Engineer: The target is a subunit of a meta-cleavage enzyme from Pseudomonadota. Its site is a helical surface, and the binder is an antibody Fv.

Target: MARYEVDRLIQDMSKKEGLIGRVIDTPSDVFEEYGLTPPERTALLEGTPQALASIGVHPILQMHYLMYKNPEMATHVSIKDYSDMLKGGA

Starting antibody: VH: QVQLQESGPGLVKPSQTLSLTCSFSGFSLSKSFVAVGWIRQPSGKGLEWLAHIDWKDNKYYNPSLKSRLTISKDTSKNQVSLKITSVTAADTAVYFCAHILEDTLSLHYWGQGTLVTVSS VL: DIQMTQSTSSLSASVGDRVTITCRASQSINDKLNWYQQKPGKAVKLLIYYADTLKGGVPSRFSGSGSGTDYTLTISSLQQEDFATYFCQQFEGSRLTFGQGTKLEIK

A model of the two together, with the target as the first chain:
Amino acid sequence: MARYEVDRLIQDMSKKEGLIGRVIDTPSDVFEEYGLTPPERTALLEGTPQALASIGVHPILQMHYLMYKNPEMATHVSIKDYSDMLKGGA
Amino acid sequence: QVQLQESGPGLVKPSQTLSLTCSFSGFSLSKSFVAVGWIRQPSGKGLEWLAHIDWKDNKYYNPSLKSRLTISKDTSKNQVSLKITSVTAADTAVYFCAHILEDTLSLHYWGQGTLVTVSS
Amino acid sequence: DIQMTQSTSSLSASVGDRVTITCRASQSINDKLNWYQQKPGKAVKLLIYYADTLKGGVPSRFSGSGSGTDYTLTISSLQQEDFATYFCQQFEGSRLTFGQGTKLEIK
Repeated sequence: MARYEVDRLIQDMSKKEGLIGRVIDTPSDVFEEYGLTPPERTALLEGTPQALASIGVHPILQMHYLMYKNPEMATHVSIKDYSDMLKGGA
Repeated sequence: QVQLQESGPGLVKPSQTLSLTCSFSGFSLSKSFVAVGWIRQPSGKGLEWLAHIDWKDNKYYNPSLKSRLTISKDTSKNQVSLKITSVTAADTAVYFCAHILEDTLSLHYWGQGTLVTVSS
Repeated sequence: DIQMTQSTSSLSASVGDRVTITCRASQSINDKLNWYQQKPGKAVKLLIYYADTLKGGVPSRFSGSGSGTDYTLTISSLQQEDFATYFCQQFEGSRLTFGQGTKLEIK
């Protein structure tokens, strides 16, 4: 399970105007504001399902974060499909 | 996708300056939290960090080599350069550049390396 | 300077074995340690950062552990493609140093 600070950032990305853009363009300021640890910051910058899982991010929040960072995700990824991806390792 | 490629002279005479260029794609050094660095490996030996430069143009050098090293970047060309002055046979190695995430100083992606031989 | 020592330079094992590779720092490095895999003719790969965080795309059979001065890389069930040399690297402070490497040979 991820720390509250990581979960809060991902949840806020859908709620706070401009936060997605700040995470993309100036992530260091955002990560400092949310008090993230070095491995949390690195995993969020890497931005892969397995990196996010490695810091304990819940699959729903992983899917949200990846969709925010990659708005051109053309497939409609369900929570079940995403969970199966985590089990497959890639 | 992040890709890096080293280019260098292949052969350098002793006492000359070795110049290396890292050309990269899939990221920009004008954006936050990225650095590019240089690592070398003499034949059959371990890895030695030389220097890295971050998006804010902060430069970090291996202290044992600092007087001989100069790192610089050209953000518009997506290139990072390293110069090593007064080379000797001890500088013969494969030279790698790498994409670094600074929070963990983790070398996330590496080039394939370029061999530099210092010989008369 | 923080020196990183990999006491085993070469290790032989069979496919399916559990393998551990160790790395010792000359002083405490507070989990600031990364692991890399090097194969001939291929780019070096990051496996693990910050002692135990797996880089994306790295198989789950790889894991990292340790604290203070003593760190280990574990391959839970060795595969044919894991034949390589493994390096640790510390980043306590602003200096980066690597272990000398452990070559893993598959019988």

Analyst: Outcomes here rest on scoring predicted interfaces, so both they and the structures are computed, not measured. Numbering is sequential along each chain, and each mutant is compared with the parent, the best design so far.

Engineer: What does heavy-chain F33M do in CDR-H1?

Analyst: It scores far above the start and becomes the parent. Phenylalanine rests against target S28 alone, while methionine also reaches target P27, F31, R41 and L45. The flexible chain may fit more easily than a rigid ring. Light-chain Y49 also gains a hydrogen bond to target E46.

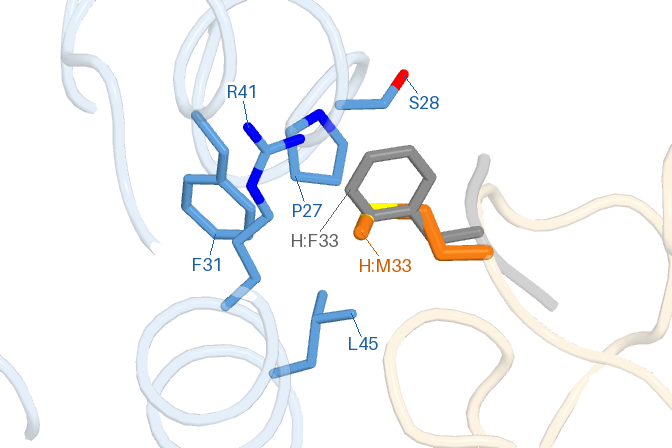
Heavy-chain F33M, with the old side chain gray, the new one orange, and target P27, S28, F31, R41 and L45 blue. Each close-up shows one of several predicted models, with close polar atoms joined by dashes; the discussion ignores those that don't recur across predictions.

Engineer: And next door, heavy-chain S32F?

Analyst: That scores far below the parent. Serine sits against target P27, and with phenylalanine the antibody cannot be placed reliably. There may be too little room for a ring.

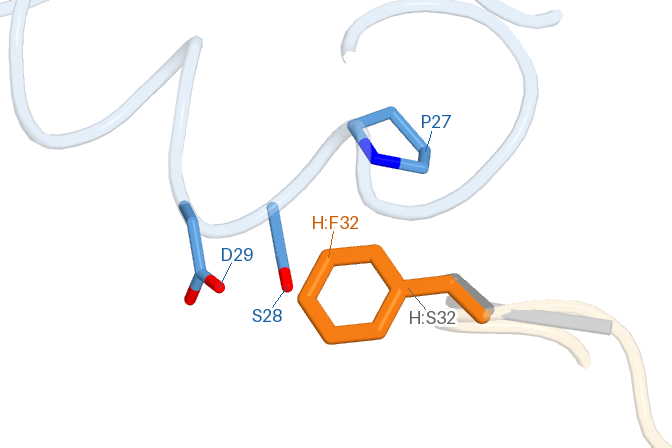
Heavy-chain S32F, overlaid on the parent's pose, with target P27, S28 and D29.

Engineer: What about reversing a CDR-L1 charge with light-chain D31K?

Analyst: The mutant scores level with the parent, which stays. Neither residue makes consistent contact with the target, probably explaining the indifference to charge.

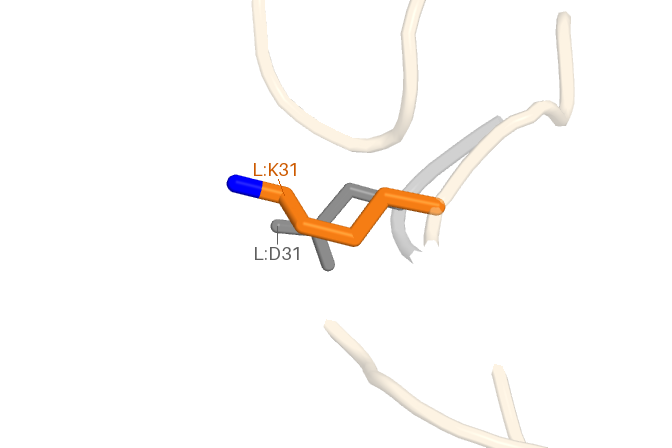
Light-chain D31K, with no target residue near enough to show.

Engineer: How does heavy-chain M33G fare with light-chain K55R/S94K?

Analyst: It scores above the parent, and all three substitutions carry forward. Glycine gives up methionine's packing and only grazes target L45. In CDR-L2, light-chain K55 brushes target E46 and Q50, whereas arginine forms a salt bridge with E46. Light-chain position 94 has no lasting contact either way.

Light-chain Y49 and T53 pick up target P39, while some contacts with target P38, A43 and E46 go. No single substitution can take the credit.

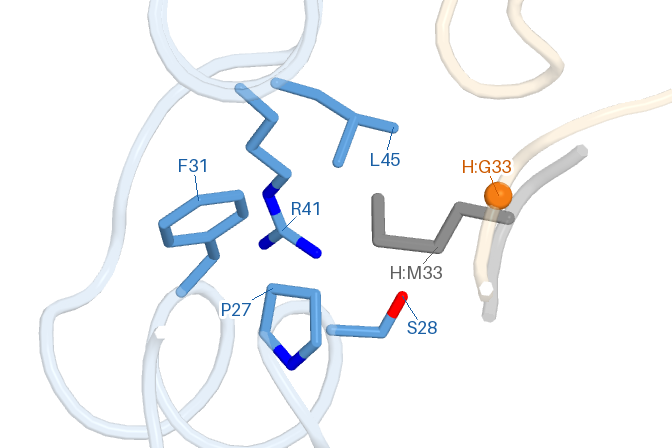
Heavy-chain M33G with target P27, S28, F31, R41 and L45.

Engineer: What happens with light-chain R55Y?

Analyst: It scores far below the new parent. The salt bridge to target E46 gives way to a glancing contact. Heavy-chain Y109 gains a hydrogen bond to that glutamate, but this apparently cannot replace a nearby positive charge.

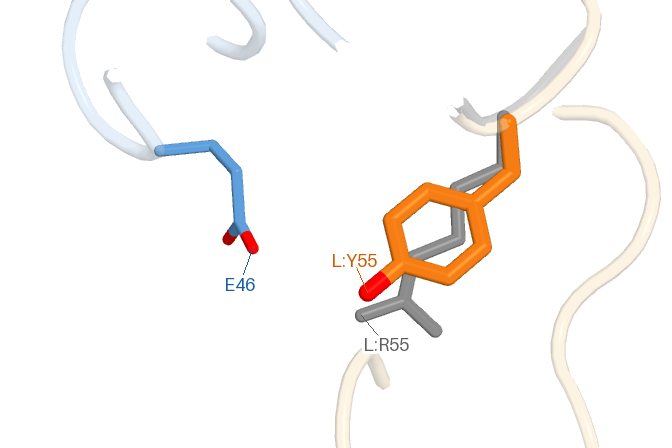
Light-chain R55Y beside target E46.

Engineer: Take heavy-chain T104H/H108Y with light-chain Y50L.

Analyst: The combination scores far below the parent and yields no dependable pose. In the parent, heavy-chain T104 in CDR-H3 meets target P38 and hydrogen-bonds to target T42, while heavy-chain H108 skims target T42 and E46. Light-chain Y50 covers target P38 and P39. Losing a small hydroxyl partner or a ring against prolines could each hurt, but the effects cannot be separated.

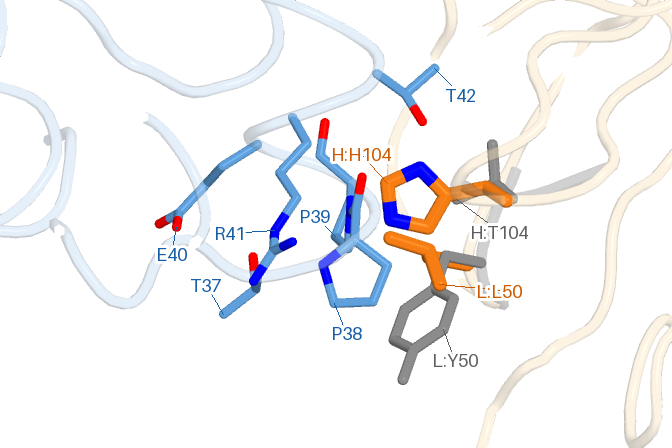
Heavy-chain T104H and light-chain Y50L, overlaid on the parent's pose, with target T37 through T42.

Engineer: How about light-chain N30D/D31G/G56S?

Analyst: This mutant scores far below the parent. The two CDR-L1 positions hold no stable contact before or after. Light-chain G56 lies lightly against target Q50, A51 and S54, while serine packs against and hydrogen-bonds to target T48. Heavy-chain H108 also gains packing with target E46, so the contacts do not explain the drop.

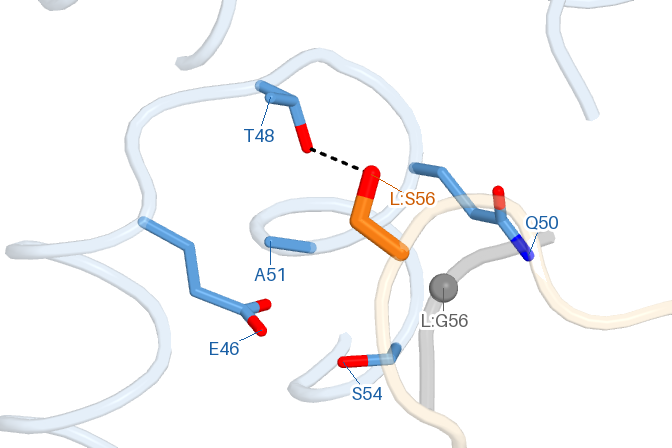
Light-chain G56S with target E46, T48, Q50, A51 and S54.

Engineer: What does the framework substitution light-chain Y49L give?

Analyst: A score far below the parent's. Tyrosine spans target P39 and T42, but leucine keeps only the proline. The longer, flat side chain seems better suited to covering this turn of helix.

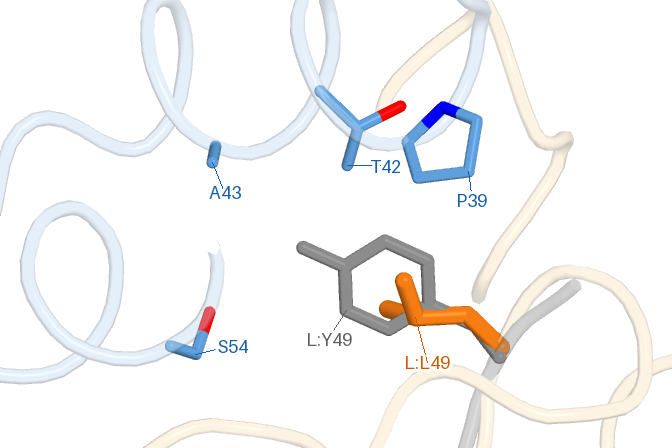
Light-chain Y49L with target P39, T42, A43 and S54.

Engineer: And heavy-chain G33L/L101Q with light-chain Y49W?

Analyst: Together they score far below the parent, and the pose is uncertain. Beforehand, heavy-chain G33 just reaches target L45, heavy-chain L101 lies against target T42 and E46, and light-chain Y49 covers target P39 and T42. Added bulk, or a polar amide replacing leucine, could be responsible.

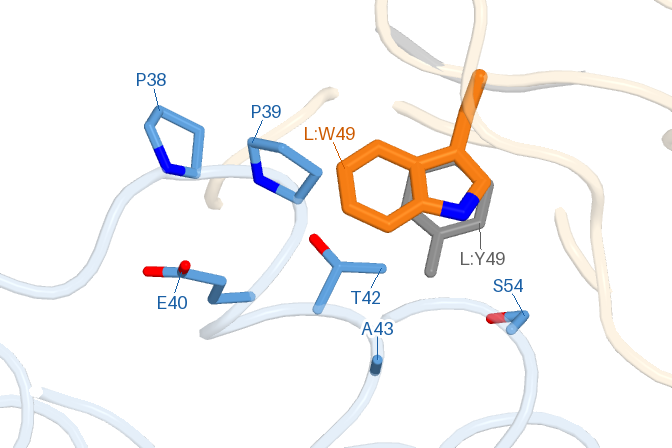
Light-chain Y49W, overlaid on the parent's pose, with target P38, P39, E40, T42, A43 and S54.

Engineer: What does light-chain G56S do alone?

Analyst: Alone, it scores far below the parent. Glycine's faint contacts with target Q50, A51 and S54 give way to a complex with no settled arrangement. The loop may need glycine's backbone freedom or its small size.

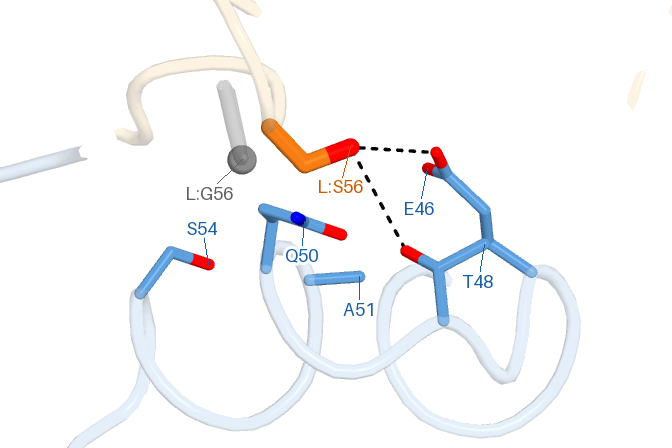
Light-chain G56S as a single substitution, with target E46, T48, Q50, A51 and S54.

Engineer: Consider heavy-chain D103W with light-chain T53I/L54E.

Analyst: That set scores far below the parent. Aspartate lies against target R41, and tryptophan adds target S28, F31, P38 and L45. Light-chain position 53 moves from target P39 to S54, while light-chain position 54 keeps its backbone hydrogen bond to that serine.

However, the pose shifts. Light-chain Y49 loses target P39, light-chain Y50 loses target P38, and the salt bridge to target E46 breaks. Those losses plausibly outweigh the new packing.

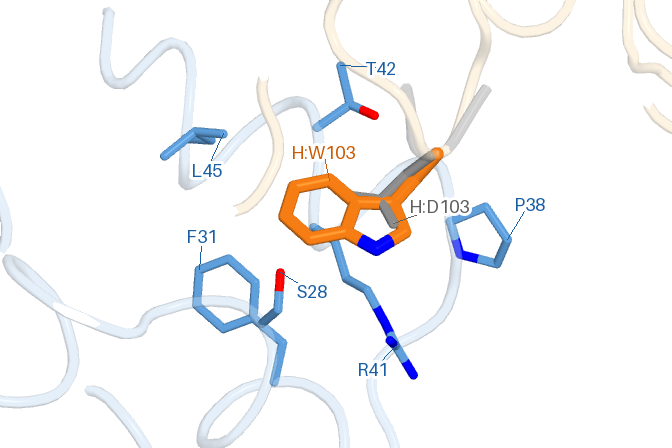
Heavy-chain D103W with target S28, F31, P38, R41, T42 and L45.

Engineer: How does heavy-chain L101F do in CDR-H3?

Analyst: It scores above the parent and replaces it. Phenylalanine keeps leucine's contacts with target T42 and E46 and adds target L45, suggesting that the ring fills a nonpolar patch more fully. Heavy-chain D103 and T104 gain packing against target P38 and P39, respectively. One possible cost is that heavy-chain K31 now sits near the similarly charged target K69.

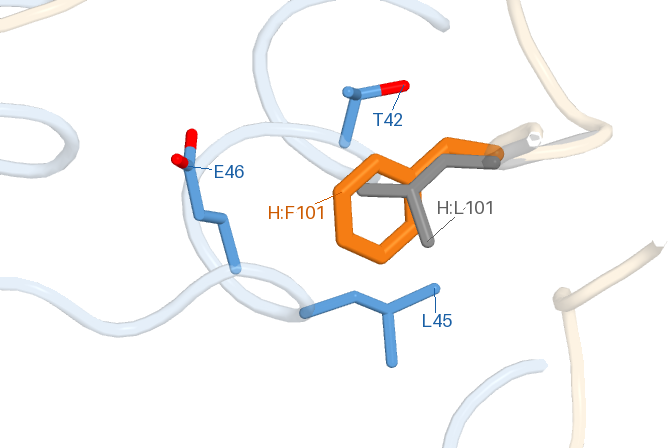
Heavy-chain L101F with target T42, L45 and E46.

Engineer: What about light-chain Y49S?

Analyst: Serine scores far below the parent's tyrosine. Packing against target P39 and T42 disappears, leaving this position without a stable contact. A hydroxyl without the ring's reach appears insufficient.

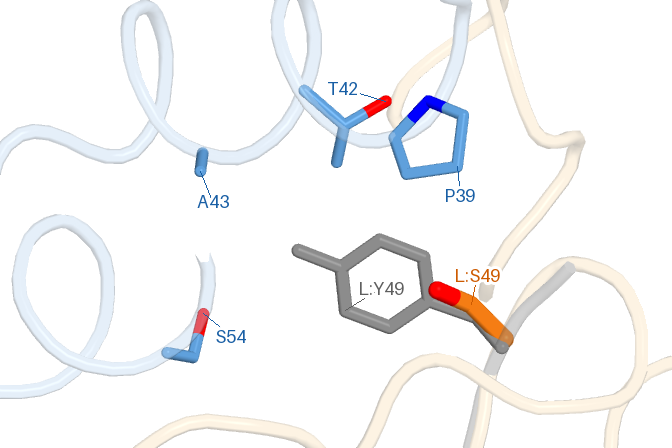
Light-chain Y49S with target P39, T42, A43 and S54.

Engineer: And light-chain R55Y on this parent?

Analyst: Again it scores far below. Tyrosine now packs against target E46 but cannot form the salt bridge. Hydrogen bonds involving backbone atoms appear at target S28, A43 and E46, and the two lysines separate, while heavy-chain contacts with target P27 and P39 are lost. The missing charge remains a likely cause.

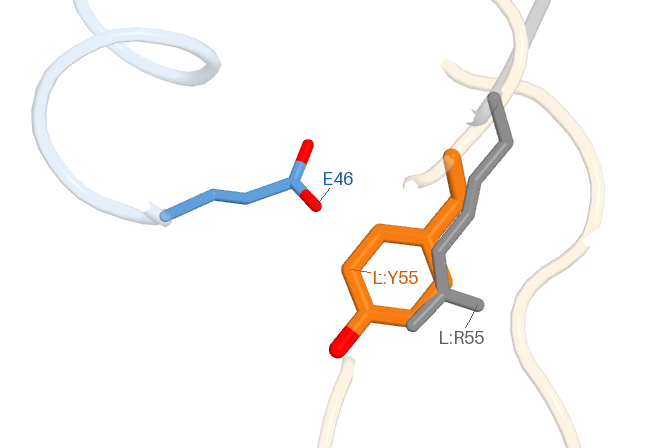
Light-chain R55Y with target E46.

Engineer: What does light-chain R55K give?

Analyst: It scores about even with the parent, so arginine stays. Lysine only brushes target E46 and S54, and heavy-chain K31 no longer sits close to target K69. Since the salt bridge goes without a clear penalty, positive charge nearby may matter more than that exact pairing.

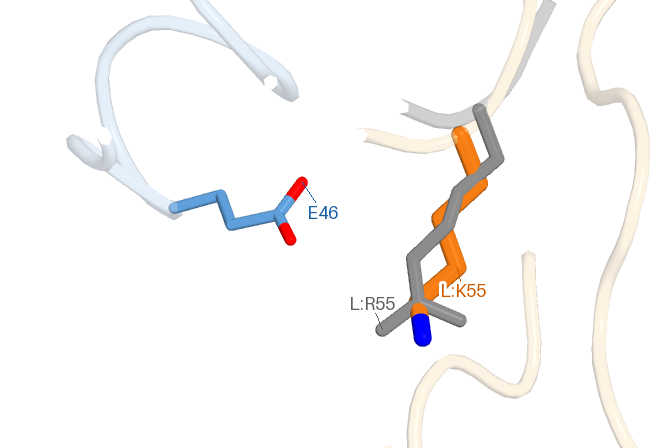
Light-chain R55K beside target E46.

Engineer: How about heavy-chain E102T with light-chain G56S/R95I?

Analyst: This one scores below the parent. Heavy-chain position 102 and light-chain position 95 make no persistent target contact in either form. Where glycine grazes target Q50, A51 and S54, serine packs against the first two and hydrogen-bonds to target E46. These gains do not explain the decline, though its direction matches the serine substitution alone.

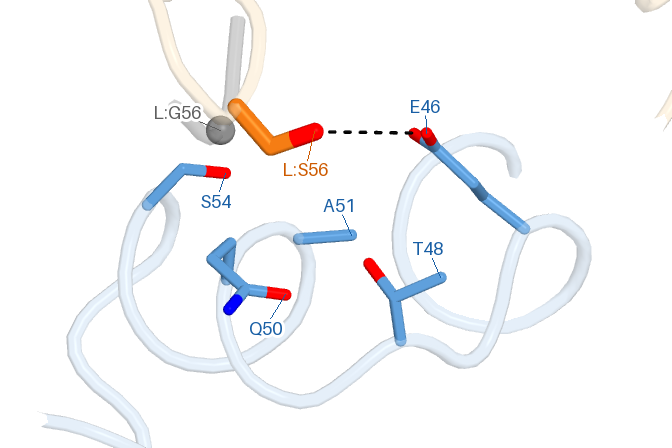
Light-chain G56S near target E46, T48, Q50, A51 and S54.

Engineer: Which design is best overall?

Analyst: The one carrying heavy-chain F33G/L101F and light-chain K55R/S94K. It scores far above the start, and its interface is predicted with confidence.

Its sequence: VH: QVQLQESGPGLVKPSQTLSLTCSFSGFSLSKSGVAVGWIRQPSGKGLEWLAHIDWKDNKYYNPSLKSRLTISKDTSKNQVSLKITSVTAADTAVYFCAHIFEDTLSLHYWGQGTLVTVSS VL: DIQMTQSTSSLSASVGDRVTITCRASQSINDKLNWYQQKPGKAVKLLIYYADTLRGGVPSRFSGSGSGTDYTLTISSLQQEDFATYFCQQFEGKRLTFGQGTKLEIK

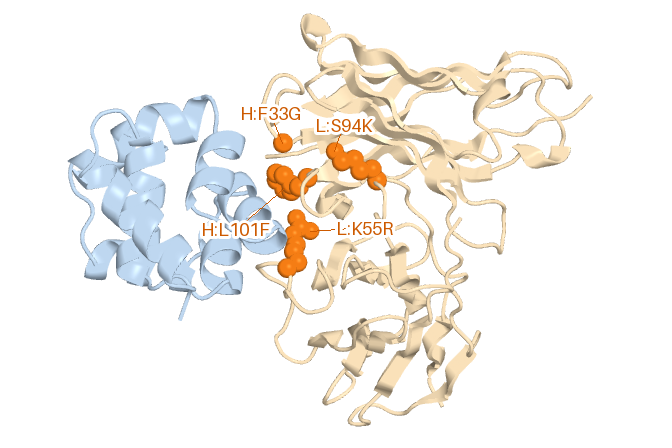
The whole final complex, with the target pale blue, the binder pale orange and side chains that differ from the start as orange spheres.

Engineer: So what does this target want from a binder?

Analyst: The predictions favor aromatic rings across target P38, P39, T42 and L45. Heavy-chain F101 outranks leucine, and light-chain Y49 far outranks leucine or serine. Light-chain Y50 covers the prolines, heavy-chain T104 hydrogen-bonds to target T42, and heavy-chain D103 meets target R41, though these three are changed only in combinations.

Near target E46, the predictions favor arginine or lysine at light-chain position 55, alongside hydrogen bonds from heavy-chain H108 and Y109. At the edges, they favor keeping heavy-chain S32 and light-chain G56 small. Heavy-chain position 33 does better with methionine than phenylalanine and accepts glycine in combination.

They disfavor phenylalanine at heavy-chain position 32, tyrosine at light-chain position 55 and serine at light-chain position 56. Extra contacts alone do not ensure stronger predicted binding, especially when the central ones are displaced.